# Mutating a minibinder against a DUF3892 domain-containing protein

The target is a DUF3892 domain-containing protein.

Target sequence: MMSYQITHIRLSSPATSSEHITHVRLSTGQEQTVADVVKSIDSKCEYFYTTYFESRVTVESVHPVGRPAYIRTKGNSLTRDNLLSLPRF

Starting binder: SEDDEIDEMLEEIERLLIDFFKRLGRNMSEEEKEIADDILAQLLIYLRTIMFIRREERRRREAAAQQ

Structure prediction before any mutation:
């Protein structure tokens, strides 16, 4: 089973939306573009991040019509995405 | 500089906020930690957004000053 932990995010804009995440850094130090992460998730790889108190949270890919795919916290609906709380790089 | 001092203050606020939640967590139940995780995440999102905006403004001013 291949599971990857995201520890840092890079954003293209100050807007507080997960659609603006462009890159992630993994716990291994490897950096990936969001497009690479989406492809991996679509191929059934697991991506997750941990909260400050070490709860594991799954990341999902989203494929909006007419816009680029992006990643977000799985099951996020009305709450600002806590994925955005990760350290930036 | 004034900008450097403000940025240092923001970084110190970030460190203090994280340390504060670390200390609070020593006496929290698992349910309380779930709530605290969400609260801390929201605070960090706003703080880091402010820091990002300031870095972009500073970058633009510095680029304009060198042209």
């Amino acid at each position: 089973m291949m599971s990857y932990q995201i520890t840092h995010i890079r954003l293209s804009s100050p807007a507080t939306s997960s659609e603006h995440i462009t890159h992630v850094r993994l716990s291994t130090g490897q950096e990936q573009t969001v497009a690479d992460v989406v492809k991996s998730i679509d191929s059934k790889c697991e991506y997750f991040y941990t909260t400050y108190f070490e709860s594991r949270v799954t990341v999902e890919s989203v494929h909006p019509v007419g816009r680029p795919a992006y990643i977000r916290t799985k099951g996020n609906s009305l709450t600002r995405d806590n994925l955005l709380s990760l350290p930036r790089f | 500089s004034e900008d450097d001092e403000i940025d240092e203050m923001l970084e110190e606020i970030e460190r203090l906020l994280i340390d504060f939640f670390k200390r609070l967590g020593r006496n929290m139940s698992e349910e309380e930690k779930e709530i605290a995780d969400d609260i801390l995440a929201q605070l960090l999102i706003y703080l880091r957004t402010i820091m990002f905006i300031r870095r972009e403004e500073r970058r633009r001013r510095e680029a304009a000053a060198q042209q």

All structures and binding changes here come from computer assessment of predicted interfaces, not from measurement.

## Mutant 1

Binder Gln42 hydrogen-bonds to the target's Asn82 and Arg80 backbone. What does p.Gln42Leu do?

Result: The mutant scores level with the parent sequence, which stays. Leucine rests against target Arg80, and this packing may offset the lost bonds.

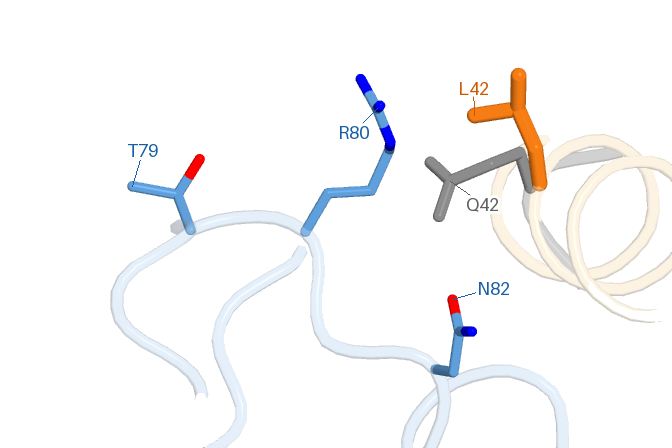
Mutation p.Gln42Leu, with the old side chain gray, the new one orange, and target Thr79, Arg80 and Asn82 blue. Throughout, dashed lines are the polar contacts of just the one model drawn; the text follows the consensus of the predictions, so the two can differ.

## Mutant 2

Binder Asp37 hydrogen-bonds to target Thr51 and the Tyr52 and Phe53 backbone, while binder Phe52 touches target Ser13 and Pro14. How does p.Asp37Gly with p.Phe52Glu fare?

Result: The prediction hardly moves, and neither mutation is kept. Glycine gives up those bonds, while glutamate forms a salt bridge with target Arg88. A loss and a gain may cancel.

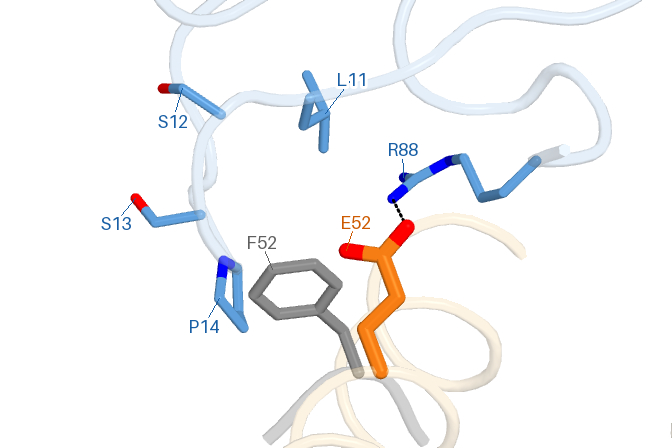
Mutation p.Phe52Glu beside target Ser13, Pro14 and Arg88.

## Mutant 3

Binder Ala36 lies against target Phe53. What follows from enlarging it with p.Ala36Val?

Result: The mutant scores far below the parent sequence and is dropped. No reliable bound arrangement emerges. Branched valine may crowd the target's ring or suit the helix less well than alanine.

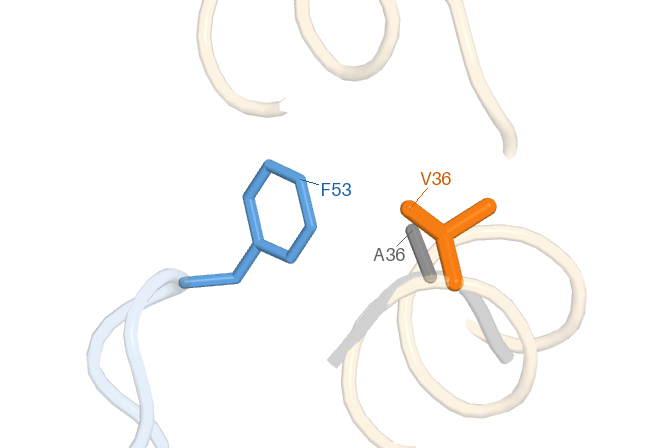
Mutation p.Ala36Val beside target Phe53.

## Mutant 4

Binder Lys22, in the first helix, touches target Tyr52; binder Thr49, in the second, touches target Pro14 and Thr16. What about p.Lys22Trp with p.Thr49Asp?

Result: The pair outperforms in silico and becomes the parent sequence. Trp22 makes a backbone hydrogen bond with target Tyr52. Asp49 bonds to the target's Ala15 backbone and forms salt bridges with its Arg80 and Arg88. Charge pairing plausibly helps, though neither mutation is tested alone.

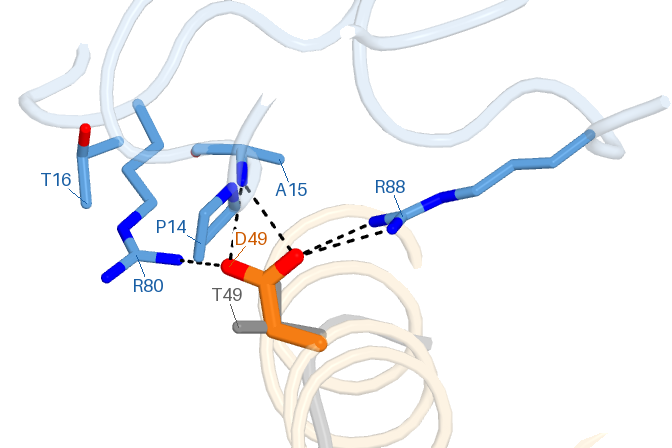
Mutation p.Thr49Asp among target Pro14, Ala15, Arg80 and Arg88.

## Mutant 5

Binder Arg48 hydrogen-bonds to the target's Ser85 backbone and lies along its Arg88. How does p.Arg48Tyr compare?

Result: It roughly ties with the parent sequence, so arginine stays. Tyrosine loses the bond but still meets target Arg88, which may suffice in this setting.

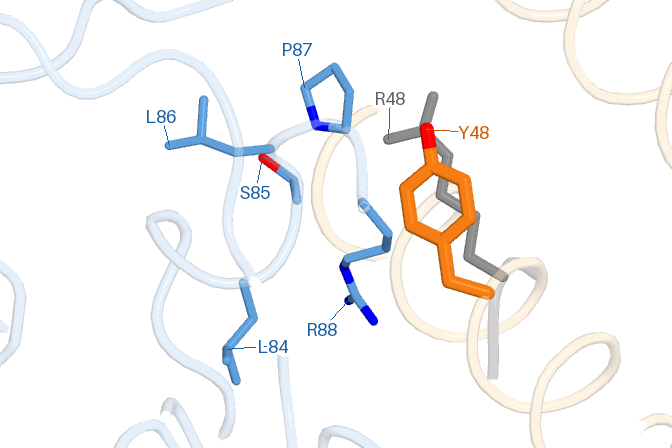
Mutation p.Arg48Tyr near target Ser85, Pro87 and Arg88.

## Mutant 6

Binder Asp38 touches target Leu78 and bonds to target Asn82; binder Phe52 still meets target Ser13 and Pro14. What do p.Asp38Asn and p.Phe52Asp bring?

Result: This mutant is predicted to bind more tightly, and both mutations carry forward. Asn38 keeps the hydrogen bond, and Asp52 forms a salt bridge with target Arg88, although binder Asp49 loses its bridge to target Arg80. The new charge pair may contribute, but the two mutations cannot be separated.

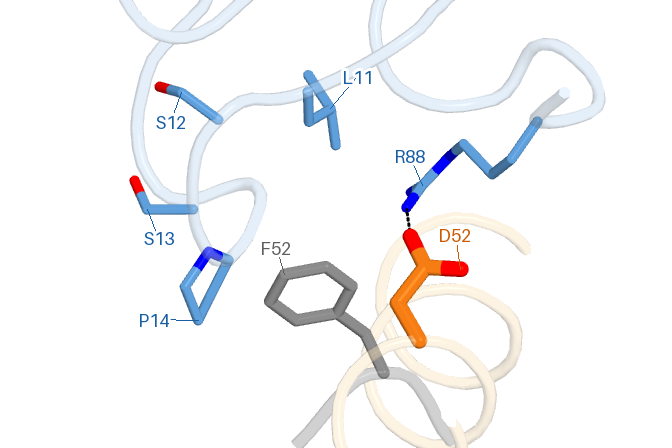
Mutation p.Phe52Asp beside target Ser13, Pro14 and Arg88.

## Mutant 7

Binder Phe21 rests on target Tyr52, and binder Leu44 grazes target Ser85. Where do p.Phe21Tyr and p.Leu44Val lead?

Result: The mutant comes out far behind in the prediction and is discarded. Val44 contacts target Ser85, but Tyr21 leaves target Tyr52 and only brushes its neighbour Phe53. Binder Arg48 also sits near the like-charged target Arg88. Lost packing and repulsion could both matter.

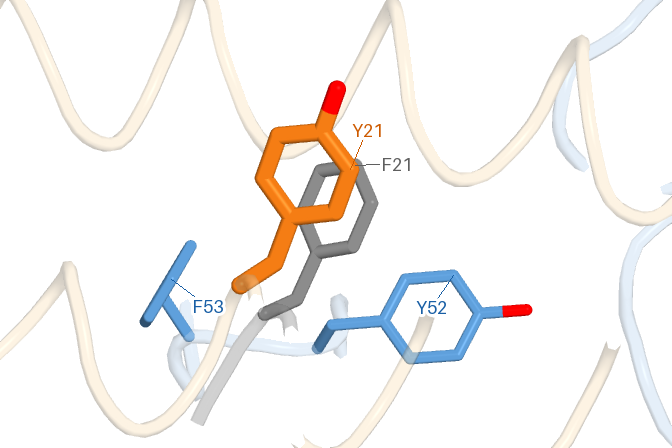
Mutation p.Phe21Tyr beside target Tyr52 and Phe53.

## Mutant 8

Binder Tyr46 leans on target Arg80; binder Asp49 touches target Pro14 and Ala15, bonding to the latter's backbone. What happens with p.Tyr46Phe and p.Asp49Ser?

Result: Predicted binding is essentially unchanged, and the parent sequence stands. Both new side chains largely disengage, and hydrogen bonds disappear elsewhere. Fresh packing against target Pro14, Ser85 and Leu86 may compensate.

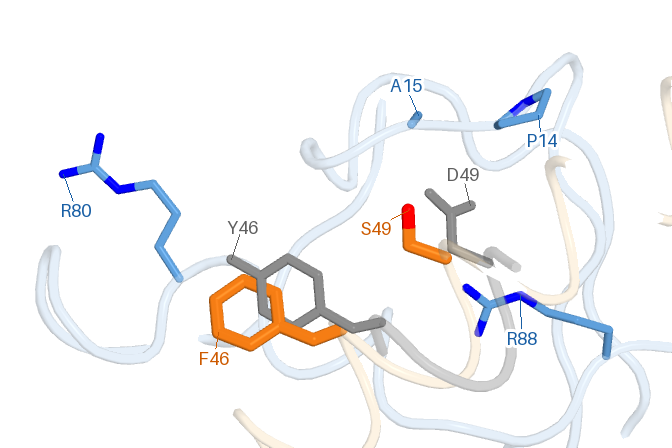
Mutations p.Tyr46Phe and p.Asp49Ser near target Pro14, Ala15, Arg80 and Arg88.

## Mutant 9

Binder Asp37 bonds to target Thr51, Tyr52 and Phe53; binder Arg48 contacts target Ser85, Pro87 and Arg88. How do p.Asp37Glu and p.Arg48Met fare together?

Result: They underperform in silico and are not kept. Glutamate loses the bond to the target's Tyr52 backbone, and methionine the bond to its Ser85 backbone. Either loss could contribute.

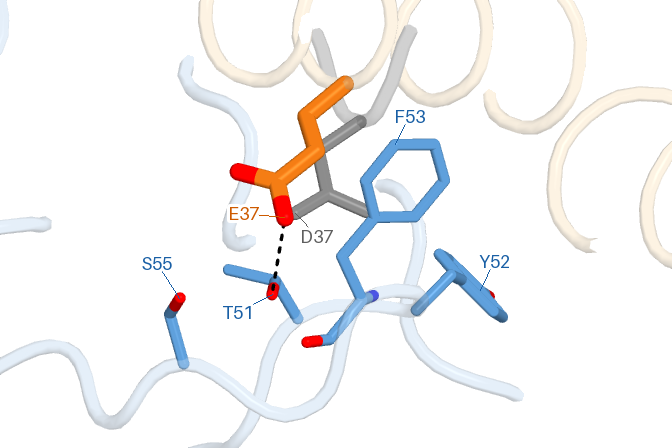
Mutation p.Asp37Glu beside target Thr51, Tyr52 and Phe53.

## Mutant 10

Binder Arg48 still bonds to the target's Ser85 backbone. What does p.Arg48Tyr do now that the binder carries Asn38 and Asp52?

Result: This time it scores below the parent sequence, which stays. Tyrosine touches target Ser85, Pro87 and Arg88 without that bond, and binder Asp49 loses its bond to target Ala15. Perhaps arginine's charge matters more with acidic Asp52 one helical turn away.

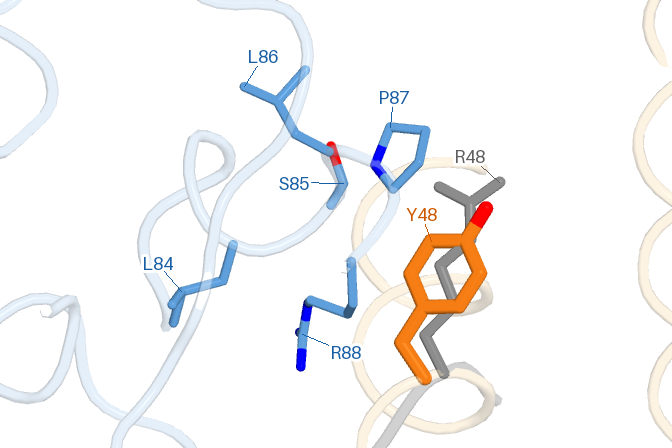
Mutation p.Arg48Tyr alongside target Ser85, Leu86, Pro87 and Arg88.

## Mutant 11

Binder Ala36 meets target Phe53, and binder Tyr46 meets target Arg80. What comes of p.Ala36Met with p.Tyr46Ser?

Result: The mutant is predicted to bind much more weakly and is set aside. Methionine still touches the ring, serine hydrogen-bonds to the arginine, and binder Asp49 loses its bond to target Ala15. These contacts hardly explain so large a drop, though mutant 3 also suggests limited room at position 36.

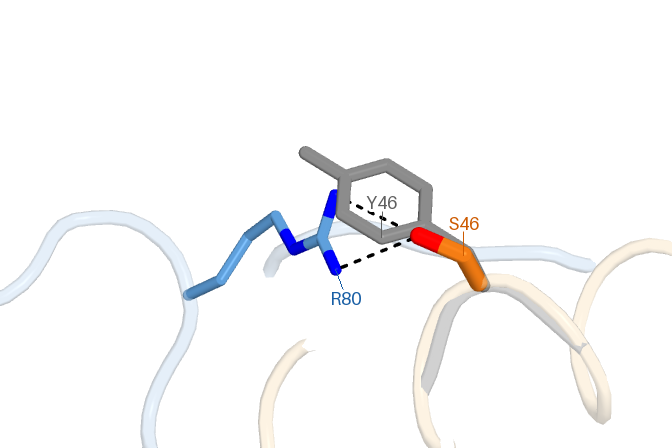
Mutation p.Tyr46Ser beside target Arg80.

## Mutant 12

Binder Asp37 holds target Thr51 and the Tyr52 and Phe53 backbone through hydrogen bonds. What does p.Asp37Glu do alone?

Result: It falls far behind in the prediction, so aspartate remains. The bond to target Tyr52 disappears, as does binder Ile18's backbone bond to that residue. With charge unchanged, the extra methylene probably misplaces the carboxylate. Why mutant 9 suffers less is unclear.

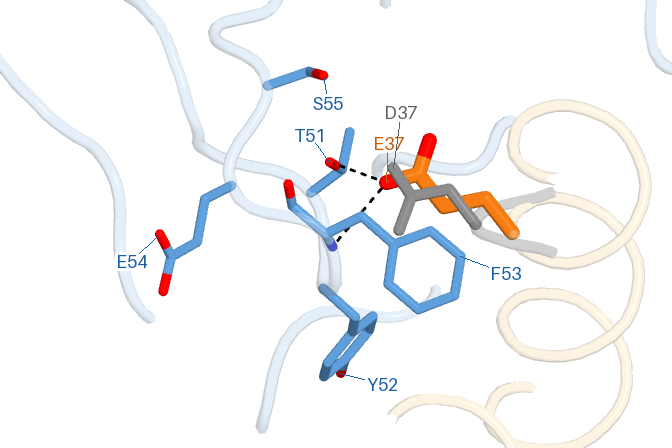
Mutation p.Asp37Glu alongside target Thr51 through Ser55.

## Mutant 13

Binder Phe21 sits against target Tyr52. What is the effect of p.Phe21Leu?

Result: The mutant scores above the parent sequence and replaces it. Leucine keeps that contact. Binder Met28, Leu44 and Arg48 gain contacts with target Phe53, Ser85 and Leu86 respectively, while binder Ile18 loses its backbone bond and binder Ala36 its packing. A smaller nonpolar side chain may let the helices settle more favorably.

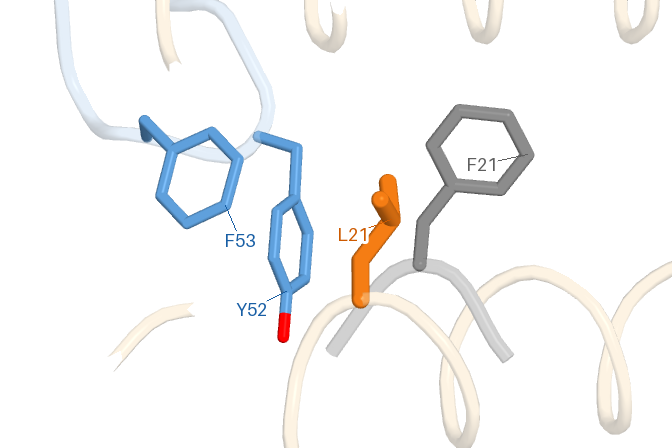
Mutation p.Phe21Leu beside target Tyr52 and Phe53.

## Mutant 14

Binder Ala41 touches target Asn82; binder Asp52 touches target Pro14 and pairs with target Arg88. How about p.Ala41Ser with p.Asp52Glu?

Result: The pair underperforms heavily in silico and is rejected. The binder cannot be placed with confidence, so contacts offer no explanation. Serine's polarity or glutamate's length might be responsible, although glutamate reaches target Arg88 in mutant 2.

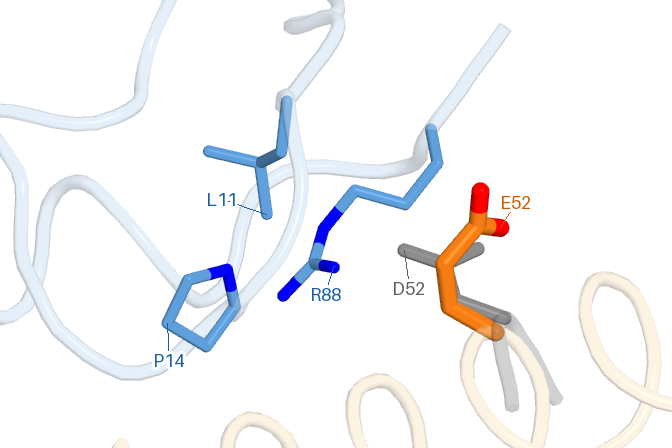
Mutation p.Asp52Glu near target Leu11, Pro14 and Arg88.

## Mutant 15

Binder Trp22 now only skims target Tyr52. What changes with p.Trp22Tyr?

Result: The two score about equally, and tryptophan is retained. Tyrosine makes similarly faint contact, suggesting that either ring serves here.

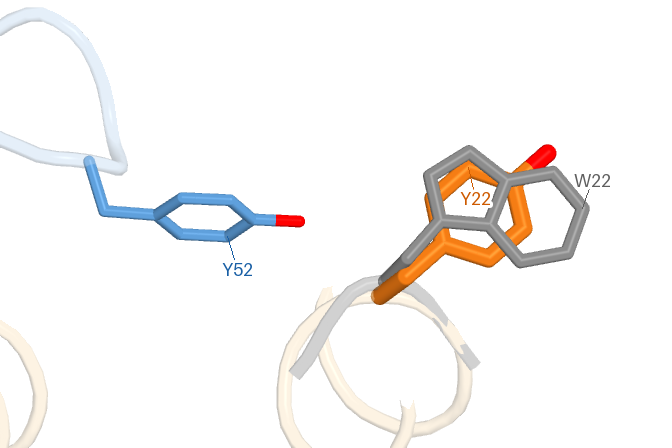
Mutation p.Trp22Tyr beside target Tyr52.

## Mutant 16

Binder Asp37 bonds to target Thr51, Tyr52 and Phe53, and binder Asp49 now forms a salt bridge with target Arg88. What follows from p.Asp37Gly with p.Asp49Asn?

Result: Far weaker binding is predicted, and neither mutation is adopted. No dependable complex emerges. Removing both carboxylates probably weakens two separate attachment points, without the new salt bridge that may cushion glycine in mutant 2.

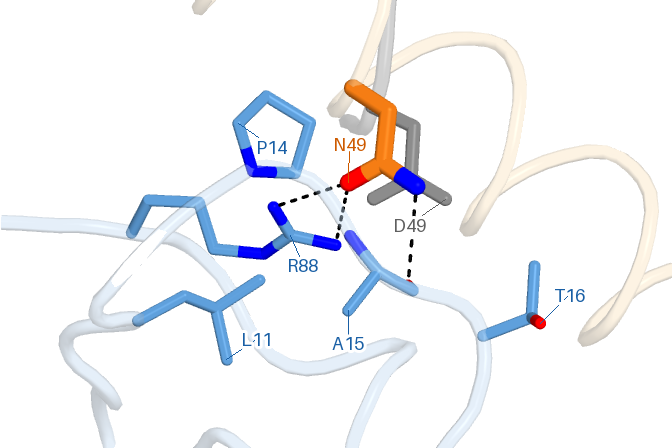
Mutation p.Asp49Asn near target Pro14, Ala15 and Arg88.

## What does this target want from a binder?

The best design is mutant 13, which carries p.Phe21Leu, p.Lys22Trp, p.Asp38Asn, p.Thr49Asp and p.Phe52Asp. It scores far above the starting binder, and its interface is confidently predicted.

Final binder: SEDDEIDEMLEEIERLLIDFLWRLGRNMSEEEKEIADNILAQLLIYLRDIMDIRREERRRREAAAQQ

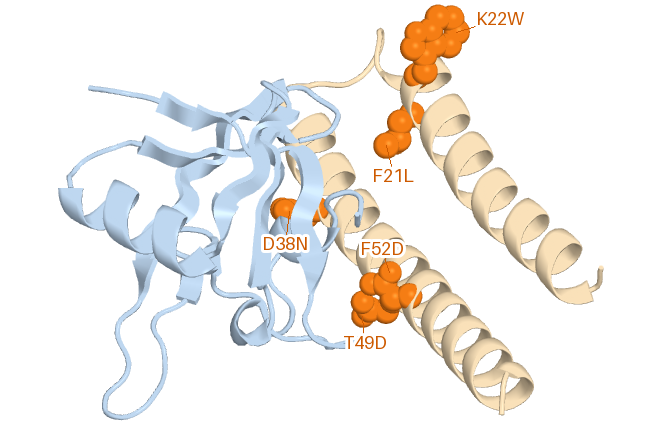
The final complex, with the target pale blue, the binder pale orange and the mutated side chains as orange spheres.

Around target Tyr52 and Phe53, the predictions favor nonpolar packing from binder Ile18, Leu21, Met28 and Leu40, with a short aspartate at binder position 37 bonding to the loop's backbone.

In the middle, the favored design offers target Asn82 hydrogen bonds from binder Asn38 and Gln42, while binder Ala41, Leu44 and Ile45 supply packing. Further along, binder Arg48 bonds to the target's Ser85 and Leu86 backbone, and aspartates at binder positions 49 and 52 complement target Arg88. Binder positions 22, 42, 46 and 49 show some tolerance for substitution.

The predictions most clearly disfavor valine at binder position 36, glutamate at 37 and, once Asn38 and Asp52 are present, tyrosine at 48. Paired mutations also caution, less conclusively, against methionine at 36, added hydroxyls at 21 or 41, and removing the acids at 37 and 49 together.